How does a binder hold a surface where charged and polar side chains alternate with greasy ones? This site on single-stranded DNA-binding protein combines a helical stretch of that kind with a leucine-rich strand and a polar loop. A partner has to cover hydrocarbon without stranding polar groups away from water. Every effect on binding described here, like every structure, is predicted by computation and has not been measured.

The target sequence is: MKTITVAGNIGKDAVTRTTQGGDKVTSWTVAVEERAGQEKRTIWFDCSLWGKRGEALAQYLTKGGRVAVSGDLSTREHEGRTYLTVRADQVTLLGGSQQTGGARASGAPAGGAPSNAPTFDDDIPFAPCVML

The binder is a nanobody, which starts as: QVKLQESGGGLVQPGGSLRLSCASSVPISRFTIMGWYRQAPGKQRELVAGIPQAGATVYADSVKGRFTISRDDAKNTVFLQMNSLTTEDTAVYYCNALRLLGDDVYDYWGQGTQVTVSS

The predicted pose of the binder on its target:
Amino acid sequence: MKTITVAGNIGKDAVTRTTQGGDKVTSWTVAVEERAGQEKRTIWFDCSLWGKRGEALAQYLTKGGRVAVSGDLSTREHEGRTYLTVRADQVTLLGGSQQTGGARASGAPAGGAPSNAPTFDDDIPFAPCVML
Amino acid sequence: QVKLQESGGGLVQPGGSLRLSCASSVPISRFTIMGWYRQAPGKQRELVAGIPQAGATVYADSVKGRFTISRDDAKNTVFLQMNSLTTEDTAVYYCNALRLLGDDVYDYWGQGTQVTVSS
Repeated sequence: MKTITVAGNIGKDAVTRTTQGGDKVTSWTVAVEERAGQEKRTIWFDCSLWGKRGEALAQYLTKGGRVAVSGDLSTREHEGRTYLTVRADQVTLLGGSQQTGGARASGAPAGGAPSNAPTFDDDIPFAPCVML
Repeated sequence: QVKLQESGGGLVQPGGSLRLSCASSVPISRFTIMGWYRQAPGKQRELVAGIPQAGATVYADSVKGRFTISRDDAKNTVFLQMNSLTTEDTAVYYCNALRLLGDDVYDYWGQGTQVTVSS
């Protein structure tokens, strides 16, 4: 069992789709900044929330918003790249554009501070993990 | 049974303000998110603002800086303060409550309150 909790910024608006099996899955990305020595890195997590819960929350999972996600951590390989995936069990909205203190919205771009940090794209294939 | 009742709608001139209320028949602490949606004639219903039980509020881009959602758990009520109204804000405003229980989703709607912005 692999359980992770991450908190970060949503990279793109969440999208709900129906799999070939008829199941609903809602997907979004979360950017988490970390320091590695003297460098800053953005770690991207491909998050999914299955079923009606994901569909109901999708309108609240918008680009630039802040979110905490806990769930099952896994990896997915595609074209020689490794993607970190989280099948969400719990999602908590942390806020975004309506911050009273303004600490997260200090003018830095959502999803990372360095301009050389990778930005996740909708064109990157994301296959939901079929669990259970 | 959960019932949501909106109030505070009406006719207001451009630039004016209204405060909508949504009273719940049950404690609002039981809902994962409460929010306001609106539907203008001939358009799809859209999210205006959401207030989760835990976490920060969410707003549609079209209302940011003008609208404020808030809650009073003691009164089982969610509010929408609407300032600097324009004719584009004319719509029926619906209160919504969402409760997530395991894999189950419970979605509750009020009957709506009309907001008309007209000179």

Numbering runs sequentially along each chain and follows no antibody scheme. At the outset, the binder's CDR3 loop lies against the target's helical residues Lys52, Arg53, Ala56 and Leu57. Binder Ile33, Tyr37 and Leu47 gather around target Tyr60, and CDR2 forms a backbone hydrogen bond with target Leu93. Each variant makes one or more swaps in the parent, the best binder so far, and is judged against it.

## Leu100Phe

What happens when Leu100Phe puts an aromatic ring in CDR3? Predicted affinity rises sharply, and this variant becomes the parent. Leucine rests against target Leu57, whereas phenylalanine also reaches Arg53 and Ala56. The broad ring probably covers the helix better, enough to outweigh the hydrogen bond from binder Tyr37 to target Tyr60 that is lost as the pose shifts.

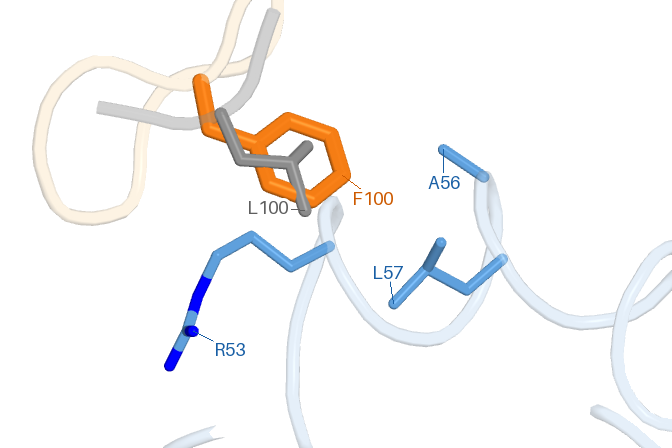
Leu100Phe is shown with the old side chain in gray, the new one in orange, and target Arg53, Ala56 and Leu57 in blue. In every panel, a dashed line is a polar contact in that particular model; the text follows the consensus of the predictions, so the two can differ.

## Gly102Trp

How does another ring in CDR3, Gly102Trp, fare? It underperforms in silico, so the parent stays. Tryptophan, like the glycine before it, only grazes target Arg53. Its bulk buys no steady contact, and the loop may miss glycine's flexibility.

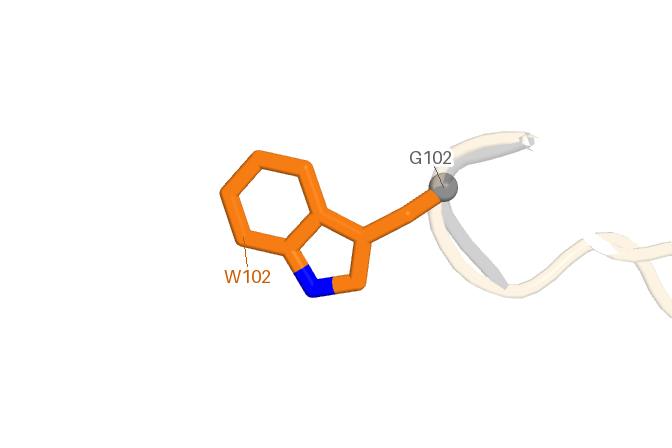
Gly102Trp is shown with the old binder laid onto the new pose and no target residue near enough to draw.

## Gly50Arg

What does Gly50Arg do in CDR2? The calculation strongly disfavors it. Glycine lies just within reach of target Tyr60, while the arginine variant has no reliably predicted pose. A long, charged side chain may simply not fit here.

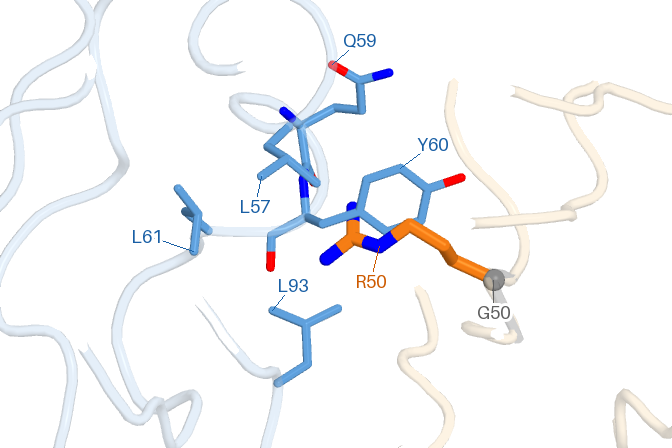
Gly50Arg is laid onto the parent's pose beside target Leu57, Gln59, Tyr60, Leu61 and Leu93.

## Leu98Ile and Phe100Leu

What if CDR3 takes both Leu98Ile and Phe100Leu? The pair is far inferior by the score. Residue 98 still meets target Ala56, but residue 100 lets go of it, keeping Arg53 and Leu57. In the shifted pose, binder Pro52 gains contact with target Leu93, while CDR2 loses its backbone bond and other packing along that strand. Removing the ring is a plausible cause, though the isoleucine may contribute.

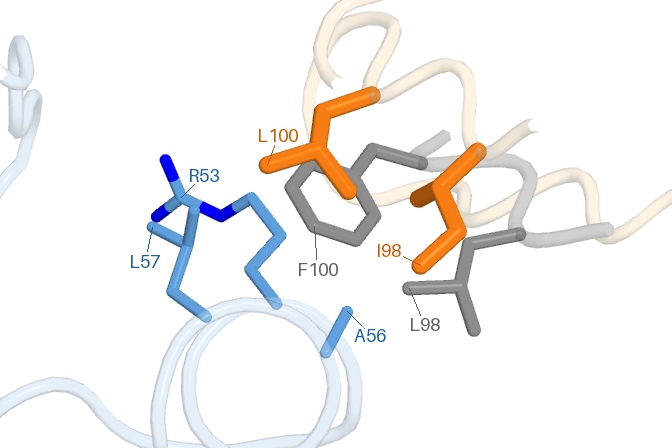
Leu98Ile and Phe100Leu appear with target Arg53, Ala56 and Leu57.

## Ala56Gly

What follows when Ala56Gly removes a methyl group from the binder's CDR2? The variant outperforms the parent in silico and replaces it. Glycine gives up alanine's contact with target Leu94 but keeps the backbone bond to Leu93, and binder Thr57 gains a backbone bond to target Gly96. Without a side chain here, the two backbones may settle together more easily.

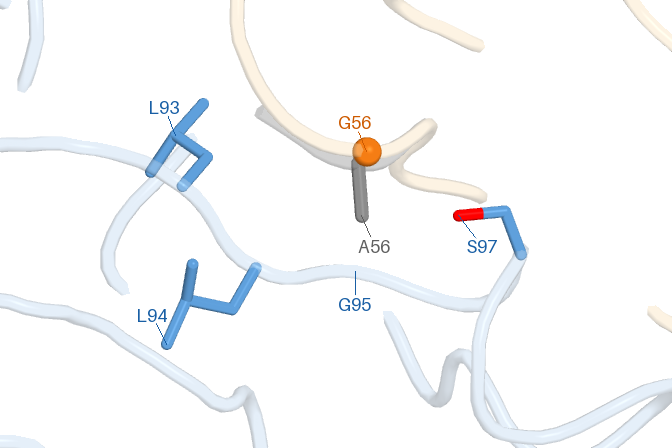
Ala56Gly is shown with target Leu93, Leu94, Gly95 and Ser97, the old binder laid onto the new pose.

## Ala54Ile and Asp107Ser

How do Ala54Ile in CDR2 and Asp107Ser in CDR3 do together? Predicted affinity rises, and both swaps are carried forward. Residue 54 only brushes target Thr92 and Leu93 before and after, and residue 107 has no lasting contact in either form. The pose shifts, restoring the bond from binder Tyr37 to target Tyr60 and dropping the one from binder Thr57 to target Gly96. The swapped residues' own contacts do not explain the gain, and neither can be credited alone.

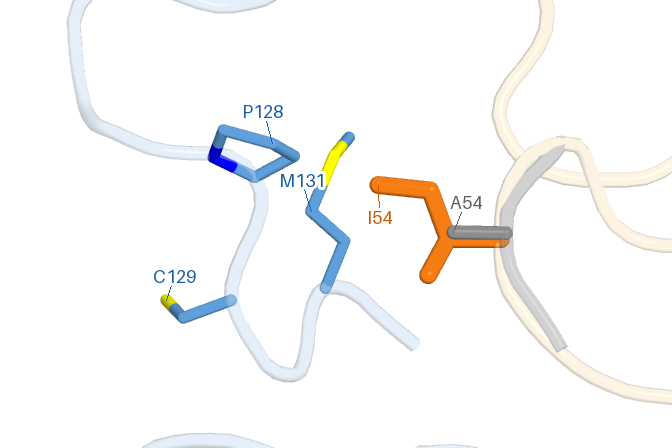
Ala54Ile is shown with target Pro128, Cys129 and Met131, the old binder laid onto the new pose.

## Gly56Asp and Gly102Ser

Suppose glycines in CDR2 and CDR3 turn polar: what comes of Gly56Asp with Gly102Ser? The variant underperforms badly in silico. Aspartate keeps the backbone bond to target Leu93 and adds contact with Leu94, while serine, like glycine, hardly meets target Arg53. A charge beside leucine could be costly to pull out of water, but the two swaps are not separated here.

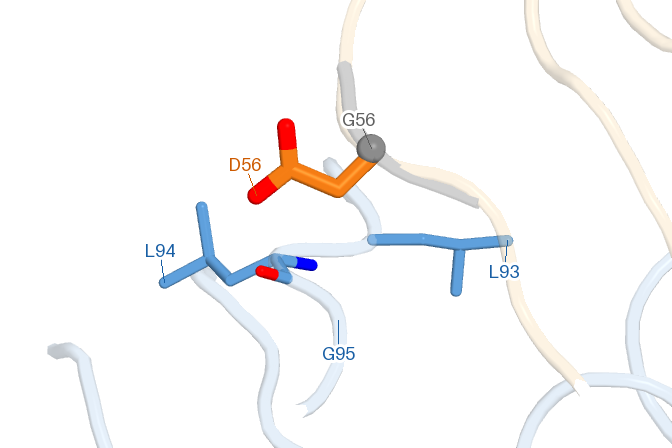
Gly56Asp is shown with target Leu93, Leu94 and Gly95, the old binder laid onto the new pose.

## Gly50Ser

What about a small side chain in CDR2, Gly50Ser? Predicted affinity falls steeply. Serine presses against target Tyr60, which glycine only skims, and binder Val58 loses its hold on target Leu93. Taken with the arginine result, this suggests that the space at position 50 lets the binder seat itself.

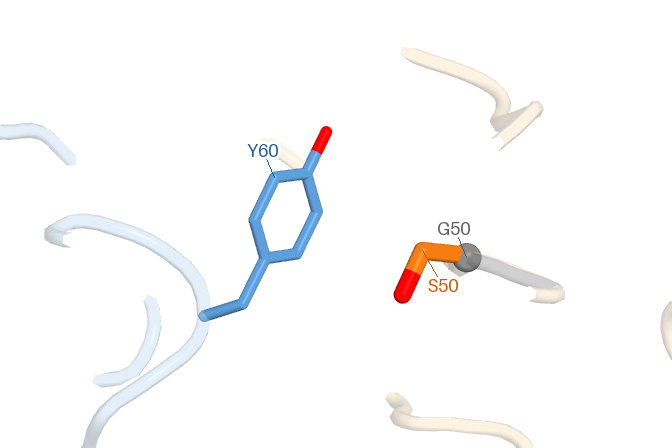
Gly50Ser is shown with target Tyr60, the old binder laid onto the new pose.

## Val105Tyr

How does CDR3 respond to Val105Tyr? This swap is heavily disfavored by the calculation. Valine nestles against target Lys52, Arg53 and Ala56, and tyrosine loses Arg53 from that set. A compact, branched side chain seems a better match for the hydrocarbon stems of lysine and arginine at this spot.

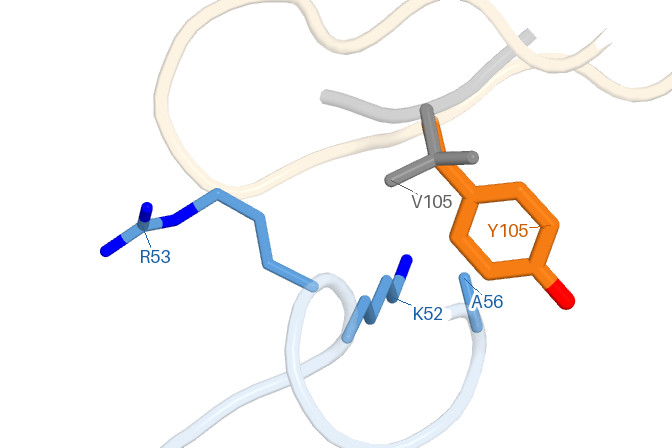
Val105Tyr appears with target Lys52, Arg53 and Ala56.

## Gly35Phe

Turning to CDR1, what is the effect of Gly35Phe? The variant is far inferior by the score. Glycine makes only glancing contact with target Tyr60, and with phenylalanine the binder cannot be placed with confidence. Crowding around that tyrosine is a reasonable guess.

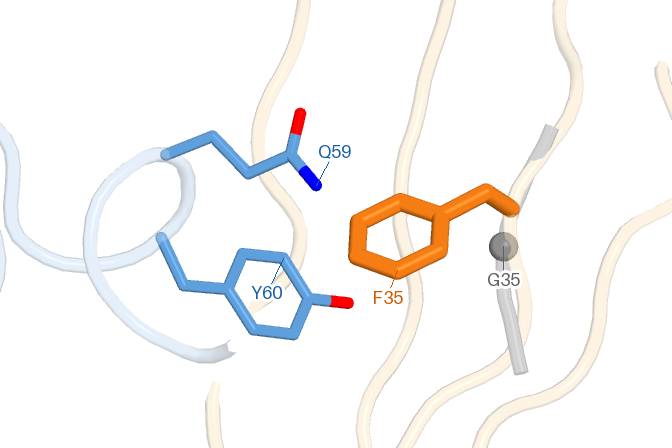
Gly35Phe appears with target Gln59 and Tyr60.

## Gly35Glu and Tyr59Leu

And Gly35Glu, combined with Tyr59Leu in CDR2? Predicted affinity falls a long way. Glutamate lies against target Tyr60 and hydrogen-bonds to it, but binder Tyr37 loses its own bond there. Binder Leu59 lacks the tyrosine's contact with target Gln98, and binder Val58 leaves target Leu93. A new salt bridge from binder Asp103 to target Arg53 does not compensate. Filling position 35 may again disturb the fit, although the other swap could share the blame.

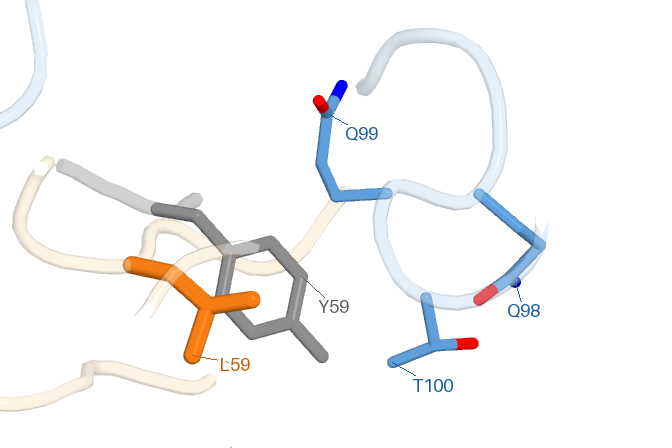
Tyr59Leu appears with target Gln98, Gln99 and Thr100.

## Arg99Gln

What does removing a CDR3 charge through Arg99Gln do? The calculation finds little difference, and the parent is kept. Neither side chain engages the target steadily, which probably explains the indifference.

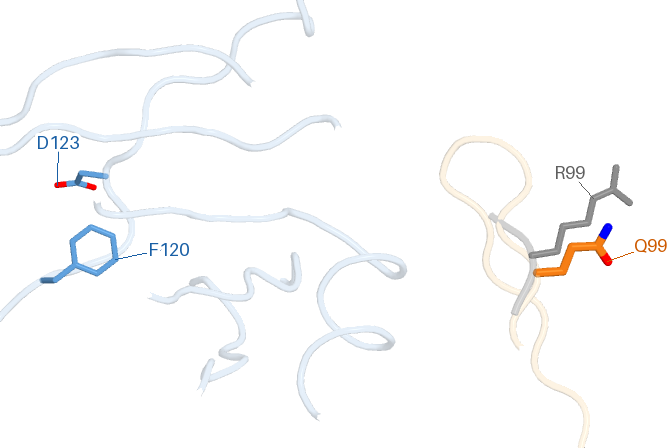
Arg99Gln appears with target Phe120 and Asp123.

## Gly56Arg and Val105Gln

Where does Gly56Arg in CDR2 with Val105Gln in CDR3 lead? The pair underperforms severely in silico. In the parent, Gly56 bonds to the backbone of target Leu93 and Val105 sits against the helix, but the variant yields no trustworthy pose to compare. Bulk at the strand, polarity at the helix, or both could be responsible.

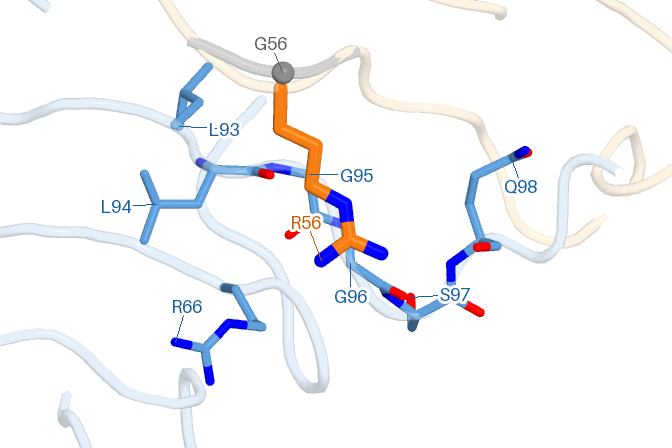
Gly56Arg is laid onto the parent's pose beside target Arg66, Leu93, Leu94, Gly95, Gly96, Ser97 and Gln98.

## Gly55Ser and Phe100Asn

What of Gly55Ser in CDR2 together with Phe100Asn in CDR3? The calculation disfavors them by a wide margin. The parent's Gly55 lightly touches target Thr92 and Leu93, and its Phe100 covers target Arg53, Ala56 and Leu57. No dependable pose emerges after the swaps. Trading the ring for a small amide plausibly costs nonpolar packing, though the serine's share is unknown.

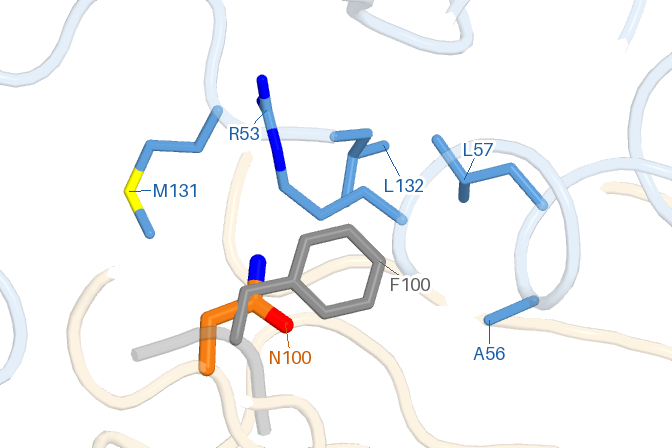
Phe100Asn is laid onto the parent's pose beside target Arg53, Ala56, Leu57, Met131 and Leu132.

## Tyr59Ala

What happens when Tyr59Ala strips a ring from CDR2? Predicted affinity stays about level, so the parent stands. Contact with target Gln98 disappears, and binder Asp103 forms a salt bridge with target Arg53 in the shifted pose. Either the ring contributes little or the bridge offsets its loss.

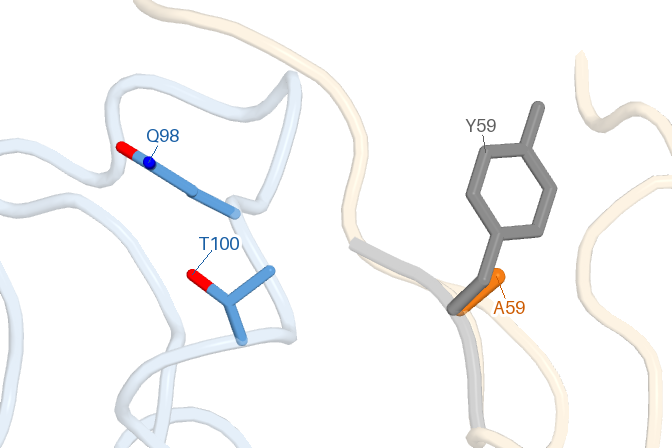
Tyr59Ala appears with target Gln98 and Thr100.

## Tyr59Ser

How does a polar choice at the same place, Tyr59Ser, compare? It roughly ties with the parent by the score and is not adopted. Target Gln98 is again released, and this time binder Thr57 bonds to the backbone of target Gly96. Position 59 appears tolerant, which points toward Gly35Glu as the harmful half of the earlier pair.

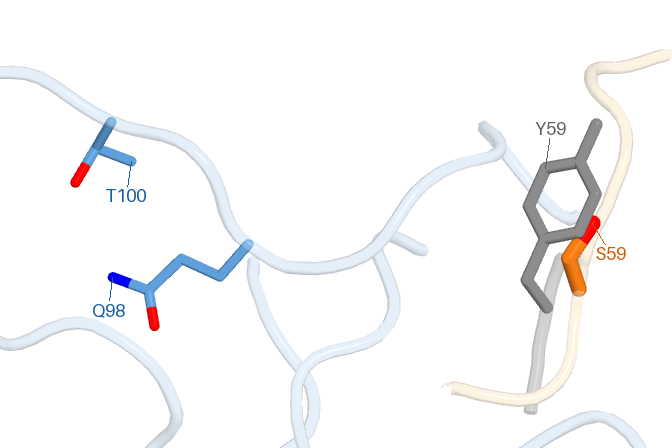
Tyr59Ser appears with target Gln98 and Thr100.

## Gly56Ser

What does Gly56Ser bring to CDR2? The variant is inferior by the score. Serine retains the backbone bond to target Leu93, leans on Leu94 and hydrogen-bonds to that residue's backbone, so the contacts alone do not explain the decline. Because glycine also beats alanine here, the position may call for a backbone shape that glycine adopts most easily.

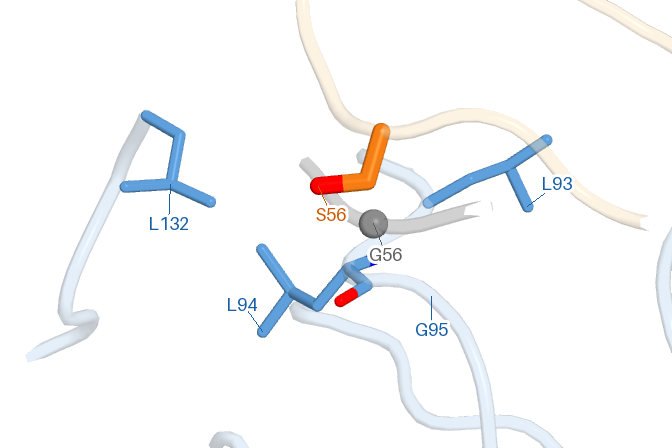
Gly56Ser appears with target Leu93, Leu94, Gly95 and Leu132.

## Ser29Asp

What comes of adding a negative charge to CDR1 with Ser29Asp? Performance in silico is essentially unchanged, and the parent remains. Neither serine nor aspartate holds a steady contact with the target, so the charge presumably stays in water.

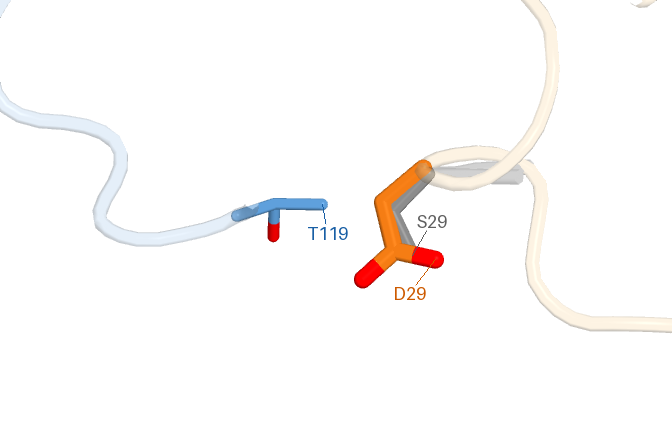
Ser29Asp is shown with target Thr119, the old binder laid onto the new pose.

## What the target asks of a binder

The best design carries Leu100Phe, Ala56Gly, Ala54Ile and Asp107Ser. It is far superior to the start by the score, and its interface is predicted with confidence.

Its sequence is: QVKLQESGGGLVQPGGSLRLSCASSVPISRFTIMGWYRQAPGKQRELVAGIPQIGGTVYADSVKGRFTISRDDAKNTVFLQMNSLTTEDTAVYYCNALRFLGDDVYSYWGQGTQVTVSS

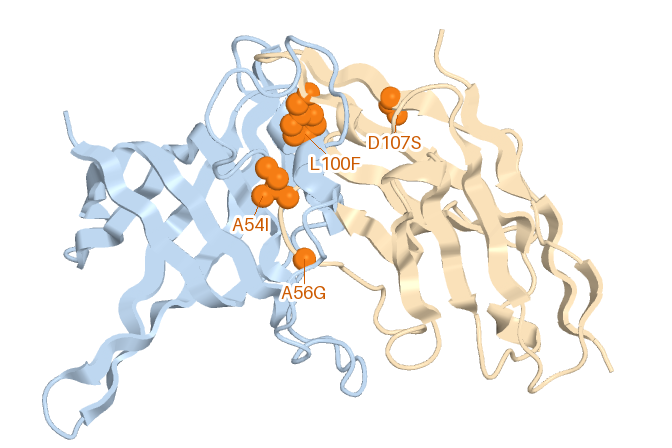
The whole final complex shows the target in pale blue, the binder in pale orange, and the side chains that differ from the start as orange spheres.

On the target's helix, the predictions favor nonpolar side chains of particular shapes. The binder's aromatic Phe100 spans target Arg53, Ala56 and Leu57, and its compact Val105 fits against target Lys52, Arg53 and Ala56. Binder Leu98 adds packing, and Asp104 forms a salt bridge with target Lys52.

Around target Tyr60, binder Ile33 and Leu47 supply packing, while Tyr37 hydrogen-bonds to both target Gln59 and Tyr60. Here the predictions favor leaving room, with glycine at binder positions 35 and 50. At the strand they favor binder Gly56, bonded backbone to backbone with target Leu93, while binder Val58 rests against the same leucine. Binder Ile54 and Ser107 are supported only as a pair, and positions 29, 59 and 99 tolerate the swaps tried.

The predictions argue against adding side chains at binder positions 35, 50 and 56, giving up the ring at 100, or placing large rings at 102 and 105. They also caution against judging a swap by its new contacts, since a side chain can gain a hydrogen bond while the predicted affinity of the whole binder falls.